Tuning a minibinder against a TNase-like domain

The target is a TNase-like domain-containing protein from Abyssogena phaseoliformis symbiont OG214, and the sequence here may be just one domain of it.

Target sequence: MQMRIAGIDTPEIRQKCSKTKFQVIDCGRLSKNYLKQTLQNLPGELLIEPIGIDHYNRVLVRVYKGGVNIGKLMVEVGMAFSYKDTYRKEEELAKEDKSGFWDFYTPPIEPYKWRKKYK

Starting minibinder, 65 residues: MSEREKEVNELVKIFQEDAKDFGIKVPDEIIFKFSEKIVEKYGSVSGLSMVQLAIMFILFLLENN

The target's site combines hydrophobic side chains (M3, I5, L35, L46, I48), an accessible N-terminal backbone, a loop from T10 to R14, and positively charged helix residues (R29, K32, K36). The binder meets it with three helices and a loop.

All structures and outcomes here are computed, and none has been checked by experiment. Each round alters the parent sequence, meaning the best design so far. Residues belong to the binder unless marked as the target's.

1. Q: L62Q replaces a helix 3 leucine that has no lasting contact with the target. Does the variant lose or gain predicted affinity?
A: It gains predicted affinity and becomes the parent sequence. Q62 grazes target L46 and I48, and I55 now rests against target I48. A polar side chain may suit this edge of the interface.

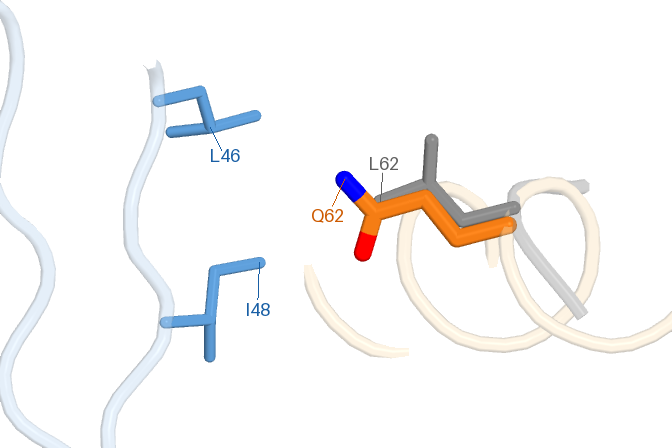
L62Q beside target L46 and I48, with the old side chain gray, the new one orange and target residues blue. Throughout, dashed lines are the polar contacts of just the one model drawn; only those that persist from model to model count as bonds in the text.

2. Q: G47K replaces a loop glycine whose backbone hydrogen-bonds to target E12. Is it harmful or helpful?
A: Harmful, the prediction says, so it is dropped. K47 lies against target R115, the bond to target E12 passes to L48, and I55 leaves target I48. Despite new packing by V51 and L59, the loop may sit best with flexible glycine.

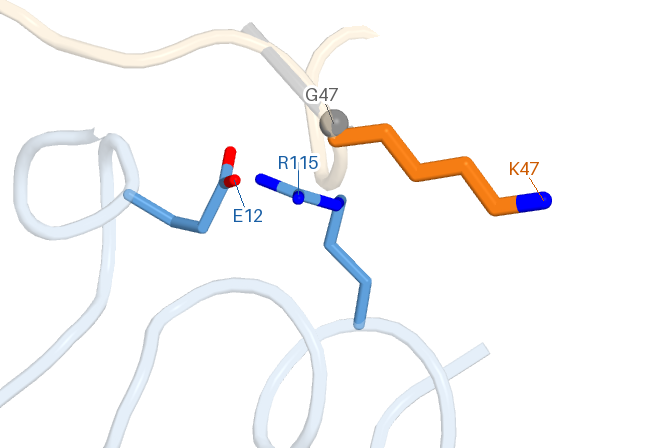
G47K with target E12 and R115.

3. Q: In helix 3, M56 touches target M3, and Q62 grazes target L46 and I48. How does binding shift, if at all, with M56I and Q62I?
A: Predicted binding shifts downward, and neither change stays. I56 still touches target M3, but I62 has no stable contact and I55 loses target I48. This may undo the benefit of Q62, though the two changes cannot be separated.

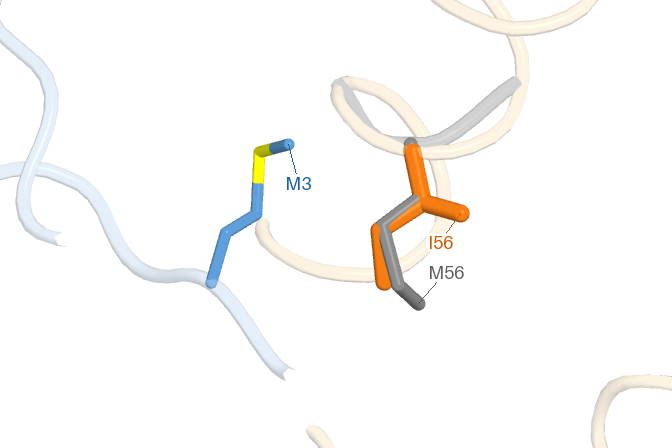
M56I with target M3.

4. Q: D18W replaces a helix 1 aspartate that forms a salt bridge with target K32. Is affinity lost or gained?
A: Much predicted affinity is lost, and D18 stays. The variant cannot be placed reliably on the target. Trading a small, complementary charge for a bulky ring is a plausible cause.

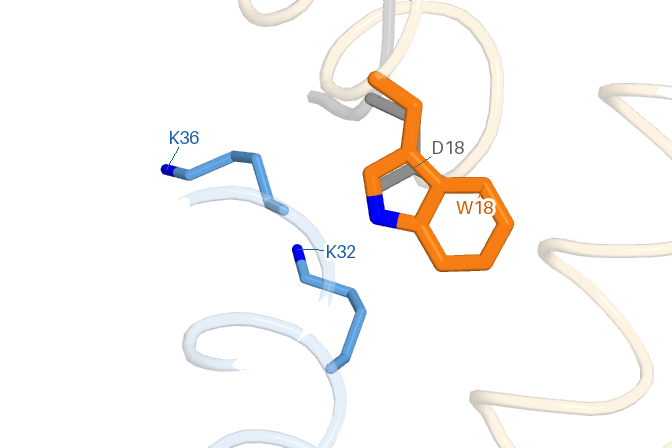
D18W with target K32 and K36.

5. Q: M50, in helix 3, nestles among target I13, G28, R29 and K32. Does M50N harm or help?
A: It harms modelled binding and is discarded. N50 keeps those contacts except target R29, while L53 loses target I13. Short, polar asparagine probably fills this space less well.

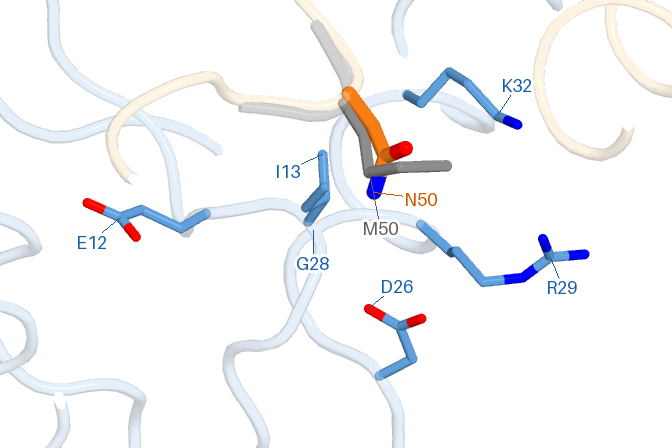
M50N with target E12, I13, D26, G28, R29 and K32.

6. Q: E10, in helix 1, forms a salt bridge with target R14. How does binding respond to E10Q?
A: It shifts downward in the prediction, so E10 stays. Q10 hydrogen-bonds to target R14 instead. The lost charge pairing may matter in this parent sequence, although that need not make it essential.

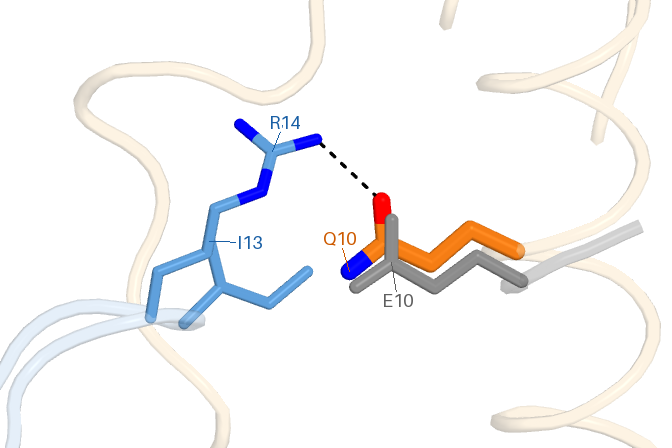
E10Q with target I13 and R14.

7. Q: D18H puts histidine in place of the helix 1 partner of target K32. Does affinity fall or rise?
A: Predicted affinity falls sharply, and the change is rejected. No dependable binding arrangement emerges. Histidine, larger and mostly neutral, presumably cannot stand in for the carboxylate.

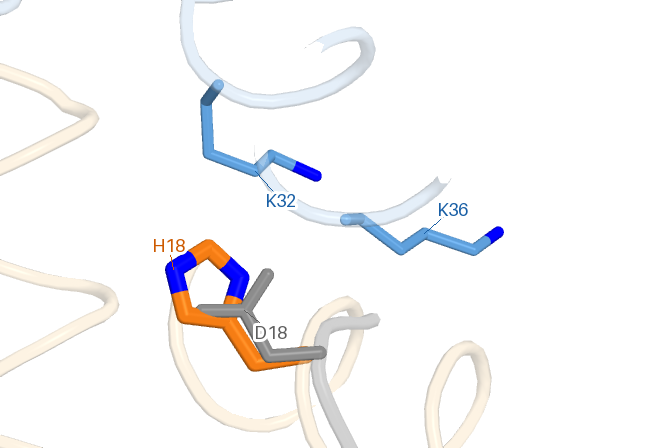
D18H with target K32 and K36.

8. Q: K41, in helix 2, touches target M1 and hydrogen-bonds to its backbone. Is K41D harmful or helpful?
A: Very helpful, by prediction, and it joins the parent sequence. D41 still bonds to target M1, and its own backbone bonds to target Q2. Y42 gains a hydrogen bond to the backbone of target M3 and I55 reaches target V63, though L53 leaves target I13. A short, acidic side chain may settle better beside the positive N-terminus of the modelled target chain.

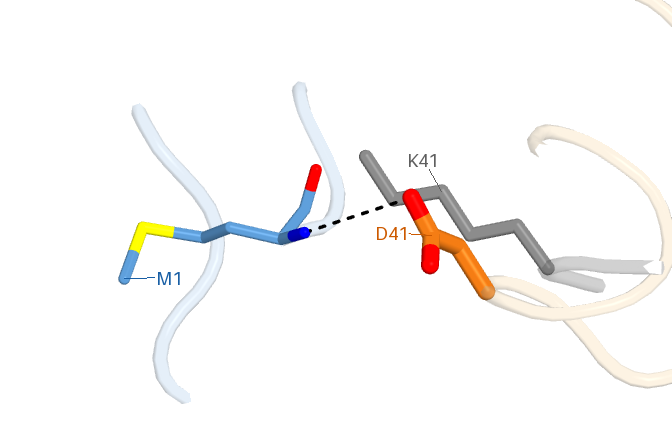
K41D with target M1.

9. Q: V45, in the loop, leans on target I13. Which way, if either, does V45E move binding?
A: Computed binding moves downward, so V45 remains. E45 finds no lasting partner. L53 regains target I13, but the E7 salt bridge to target R14 and the G47 bond to target E12 disappear. A charge seems poorly suited to this hydrophobic contact.

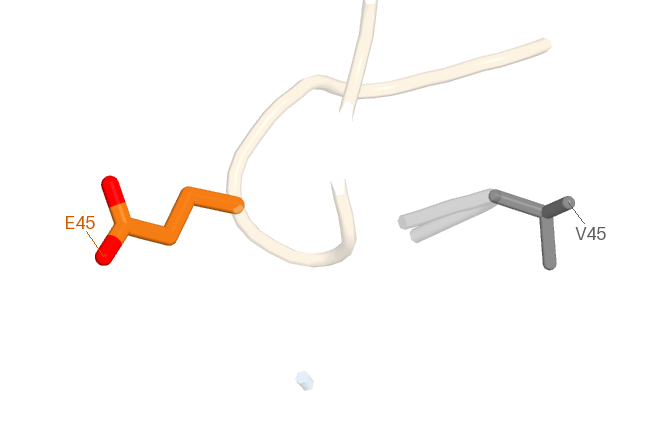
V45E, with the old binder laid onto the new pose and no target residue near enough to draw.

10. Q: Loop residue S49 touches and hydrogen-bonds to target T10, while M50 contacts target I13, G28, R29 and K32. Do S49L and M50I together cost or add affinity?
A: They cost a great deal of predicted affinity, and both are dropped. The binder's placement becomes uncertain. Losing the serine hydroxyl, introducing branched isoleucine, or both could be responsible.

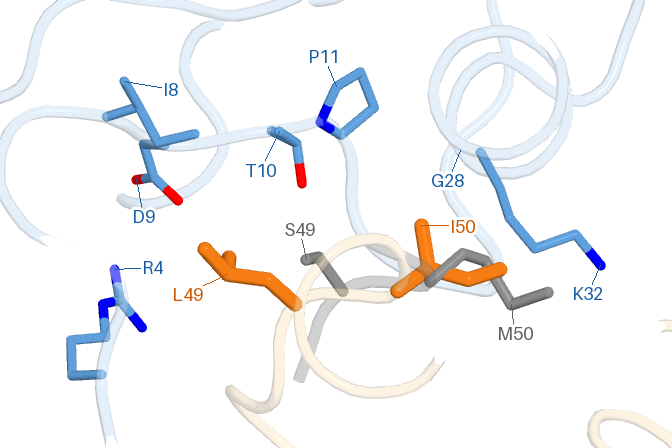
S49L and M50I with target R4, I8, D9, T10, P11, G28 and K32.

11. Q: Y42, in helix 2, touches target Q2 and bonds to the backbone of target M3. V51, in helix 3, contacts target T10, S31, K32 and M74. Are Y42W and V51K together harmful or helpful?
A: Very harmful, the model suggests, and neither is kept. No trustworthy complex results. Lysine may bury a charge in a tight space, and tryptophan lacks the tyrosine hydroxyl, but neither change is tested alone.

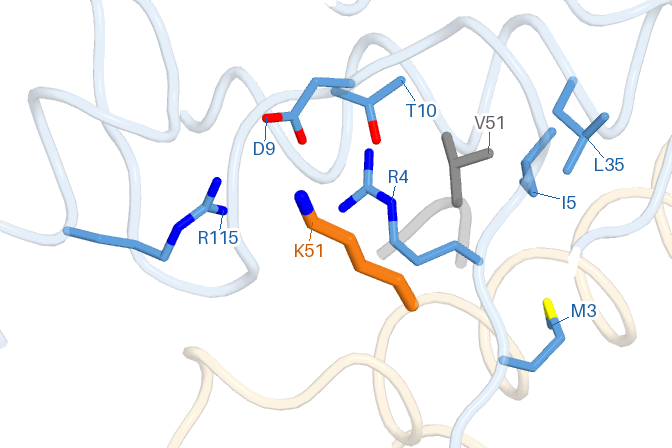
V51K, with the variant laid onto the earlier design's pose, beside target M3, R4, I5, D9, T10, L35 and R115.

12. Q: L48, in the loop, shares a backbone-to-backbone hydrogen bond with target I13. Does binding shift with L48Q?
A: Predicted binding shifts far downward, and L48 stays. The backbone bond survives, Q52 meets target R4, and I55 loses target M3. These contacts do not readily explain so large a drop.

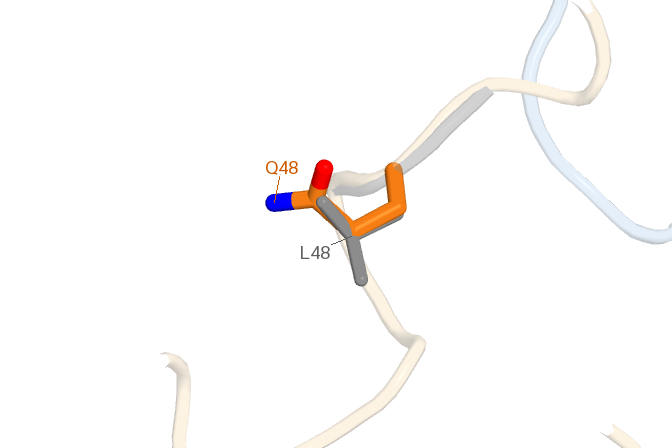
L48Q, with no target residue near enough to draw.

13. Q: L48D puts an acid at the same loop position, which pairs with the backbone of target I13. Does the variant lose or gain affinity?
A: It loses much predicted affinity and is set aside. The D48 backbone bonds to target E12 instead, Y42 loses its bond to target M3, and I58 leaves target I48. Since both polar replacements fare badly, leucine may help hold the binder's loop in shape.

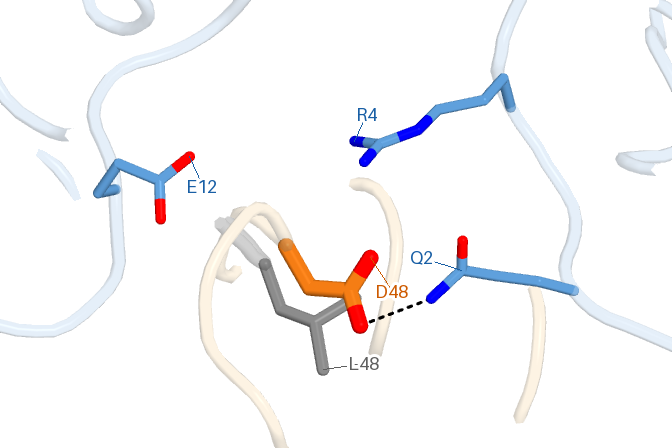
L48D with target Q2, R4 and E12.

14. Q: D18P puts proline where helix 1 pairs with target K32. Does it hurt or help?
A: It greatly hurts predicted binding and is not kept. P18 makes no stable target contact, and V51 also loses target K32. Like tryptophan and histidine, proline lacks the negative charge, and it may distort the helix too.

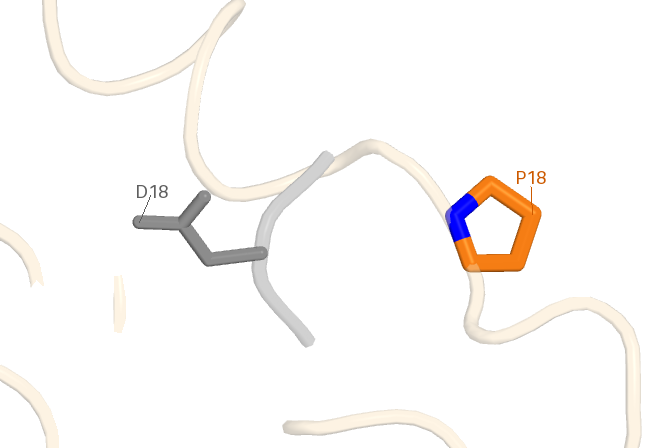
D18P, with the old binder laid onto the new pose and no target residue near enough to draw.

15. Q: E10K reverses a helix 1 charge paired with target R14. How does binding shift, if at all?
A: Predicted binding hardly shifts, so the parent sequence stands. K10 sits near the like charge of target R14, E7 loses its salt bridge there, and A54 leaves target K32. A new D21 salt bridge to target K32 and L53 packing against target I13 may compensate.

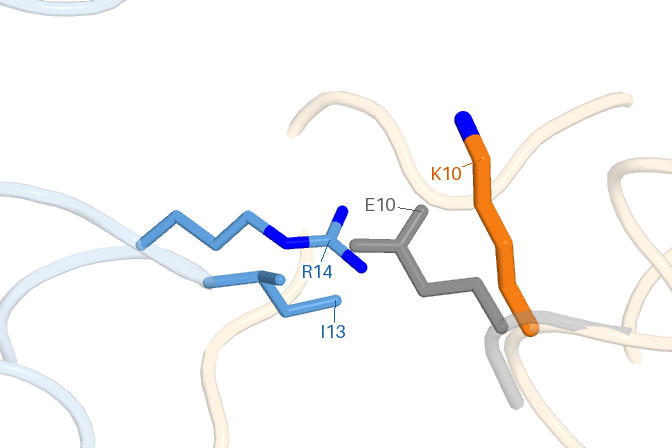
E10K with target I13 and R14.

16. Q: F22, in helix 1, rests on target K36, and I58, in helix 3, on target I48. Is affinity lost or gained with F22L and I58L?
A: Predicted affinity is gained, and both enter the parent sequence. L22 has no persistent target contact, while L58 lies against target L46. Leucine may fit this hydrophobic patch better or favor the helices, but neither change can take sole credit.

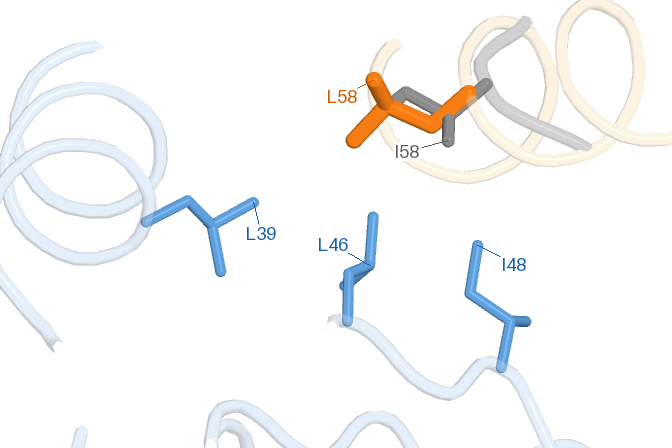
I58L with target L39, L46 and I48.

17. Q: V45I enlarges the loop valine that leans on target I13. Is it harmful or helpful?
A: Neither, by prediction, so V45 stays. I45 only brushes target I13 and R14, and E10 loses its contact with target I13. A similar hydrophobic side chain seems tolerated without adding anything.

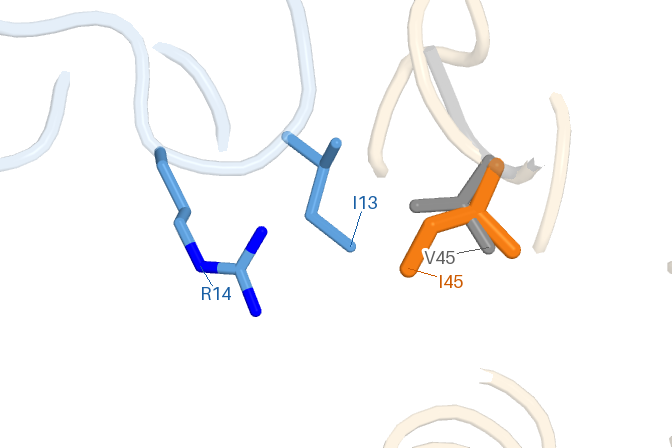
V45I with target I13 and R14.

The best design carries F22L, K41D, I58L and L62Q. Its interface is modelled with confidence, and its predicted binding is far better than that of the starting design.

Final sequence: MSEREKEVNELVKIFQEDAKDLGIKVPDEIIFKFSEKIVEDYGSVSGLSMVQLAIMFLLFLQENN

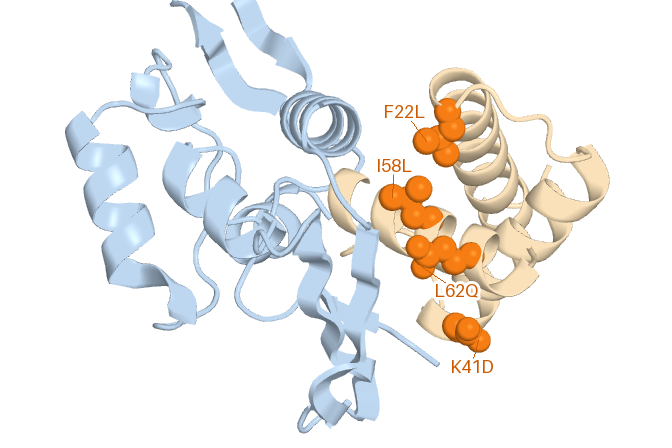
The whole final complex, with the target pale blue, the binder pale orange and side chains that differ from the start as orange spheres.

The predictions favor a hydrophobic face on helix 3, with long M50 between target I13 and K32, compact V51 beside target T10, and I55 against target M3, I5, L35, I48 and V63. M56, L58 and L59 extend that face, with polar Q62 at its edge, though L58 is tested only alongside L22.

Around it, they favor an acidic D18 facing target K32, and D41 and Y42 hydrogen-bonding along the target's N-terminus. The loop does best with flexible G47 and hydrophobic residues at 45 and 48, while S49 bonds to target T10. The need for an acid at 10 is less clear, since glutamine does worse but lysine is tolerated in a later parent sequence. Above all, the predictions argue against removing the charge at 18 or making 48 polar, and against the pairs S49L with M50I and Y42W with V51K.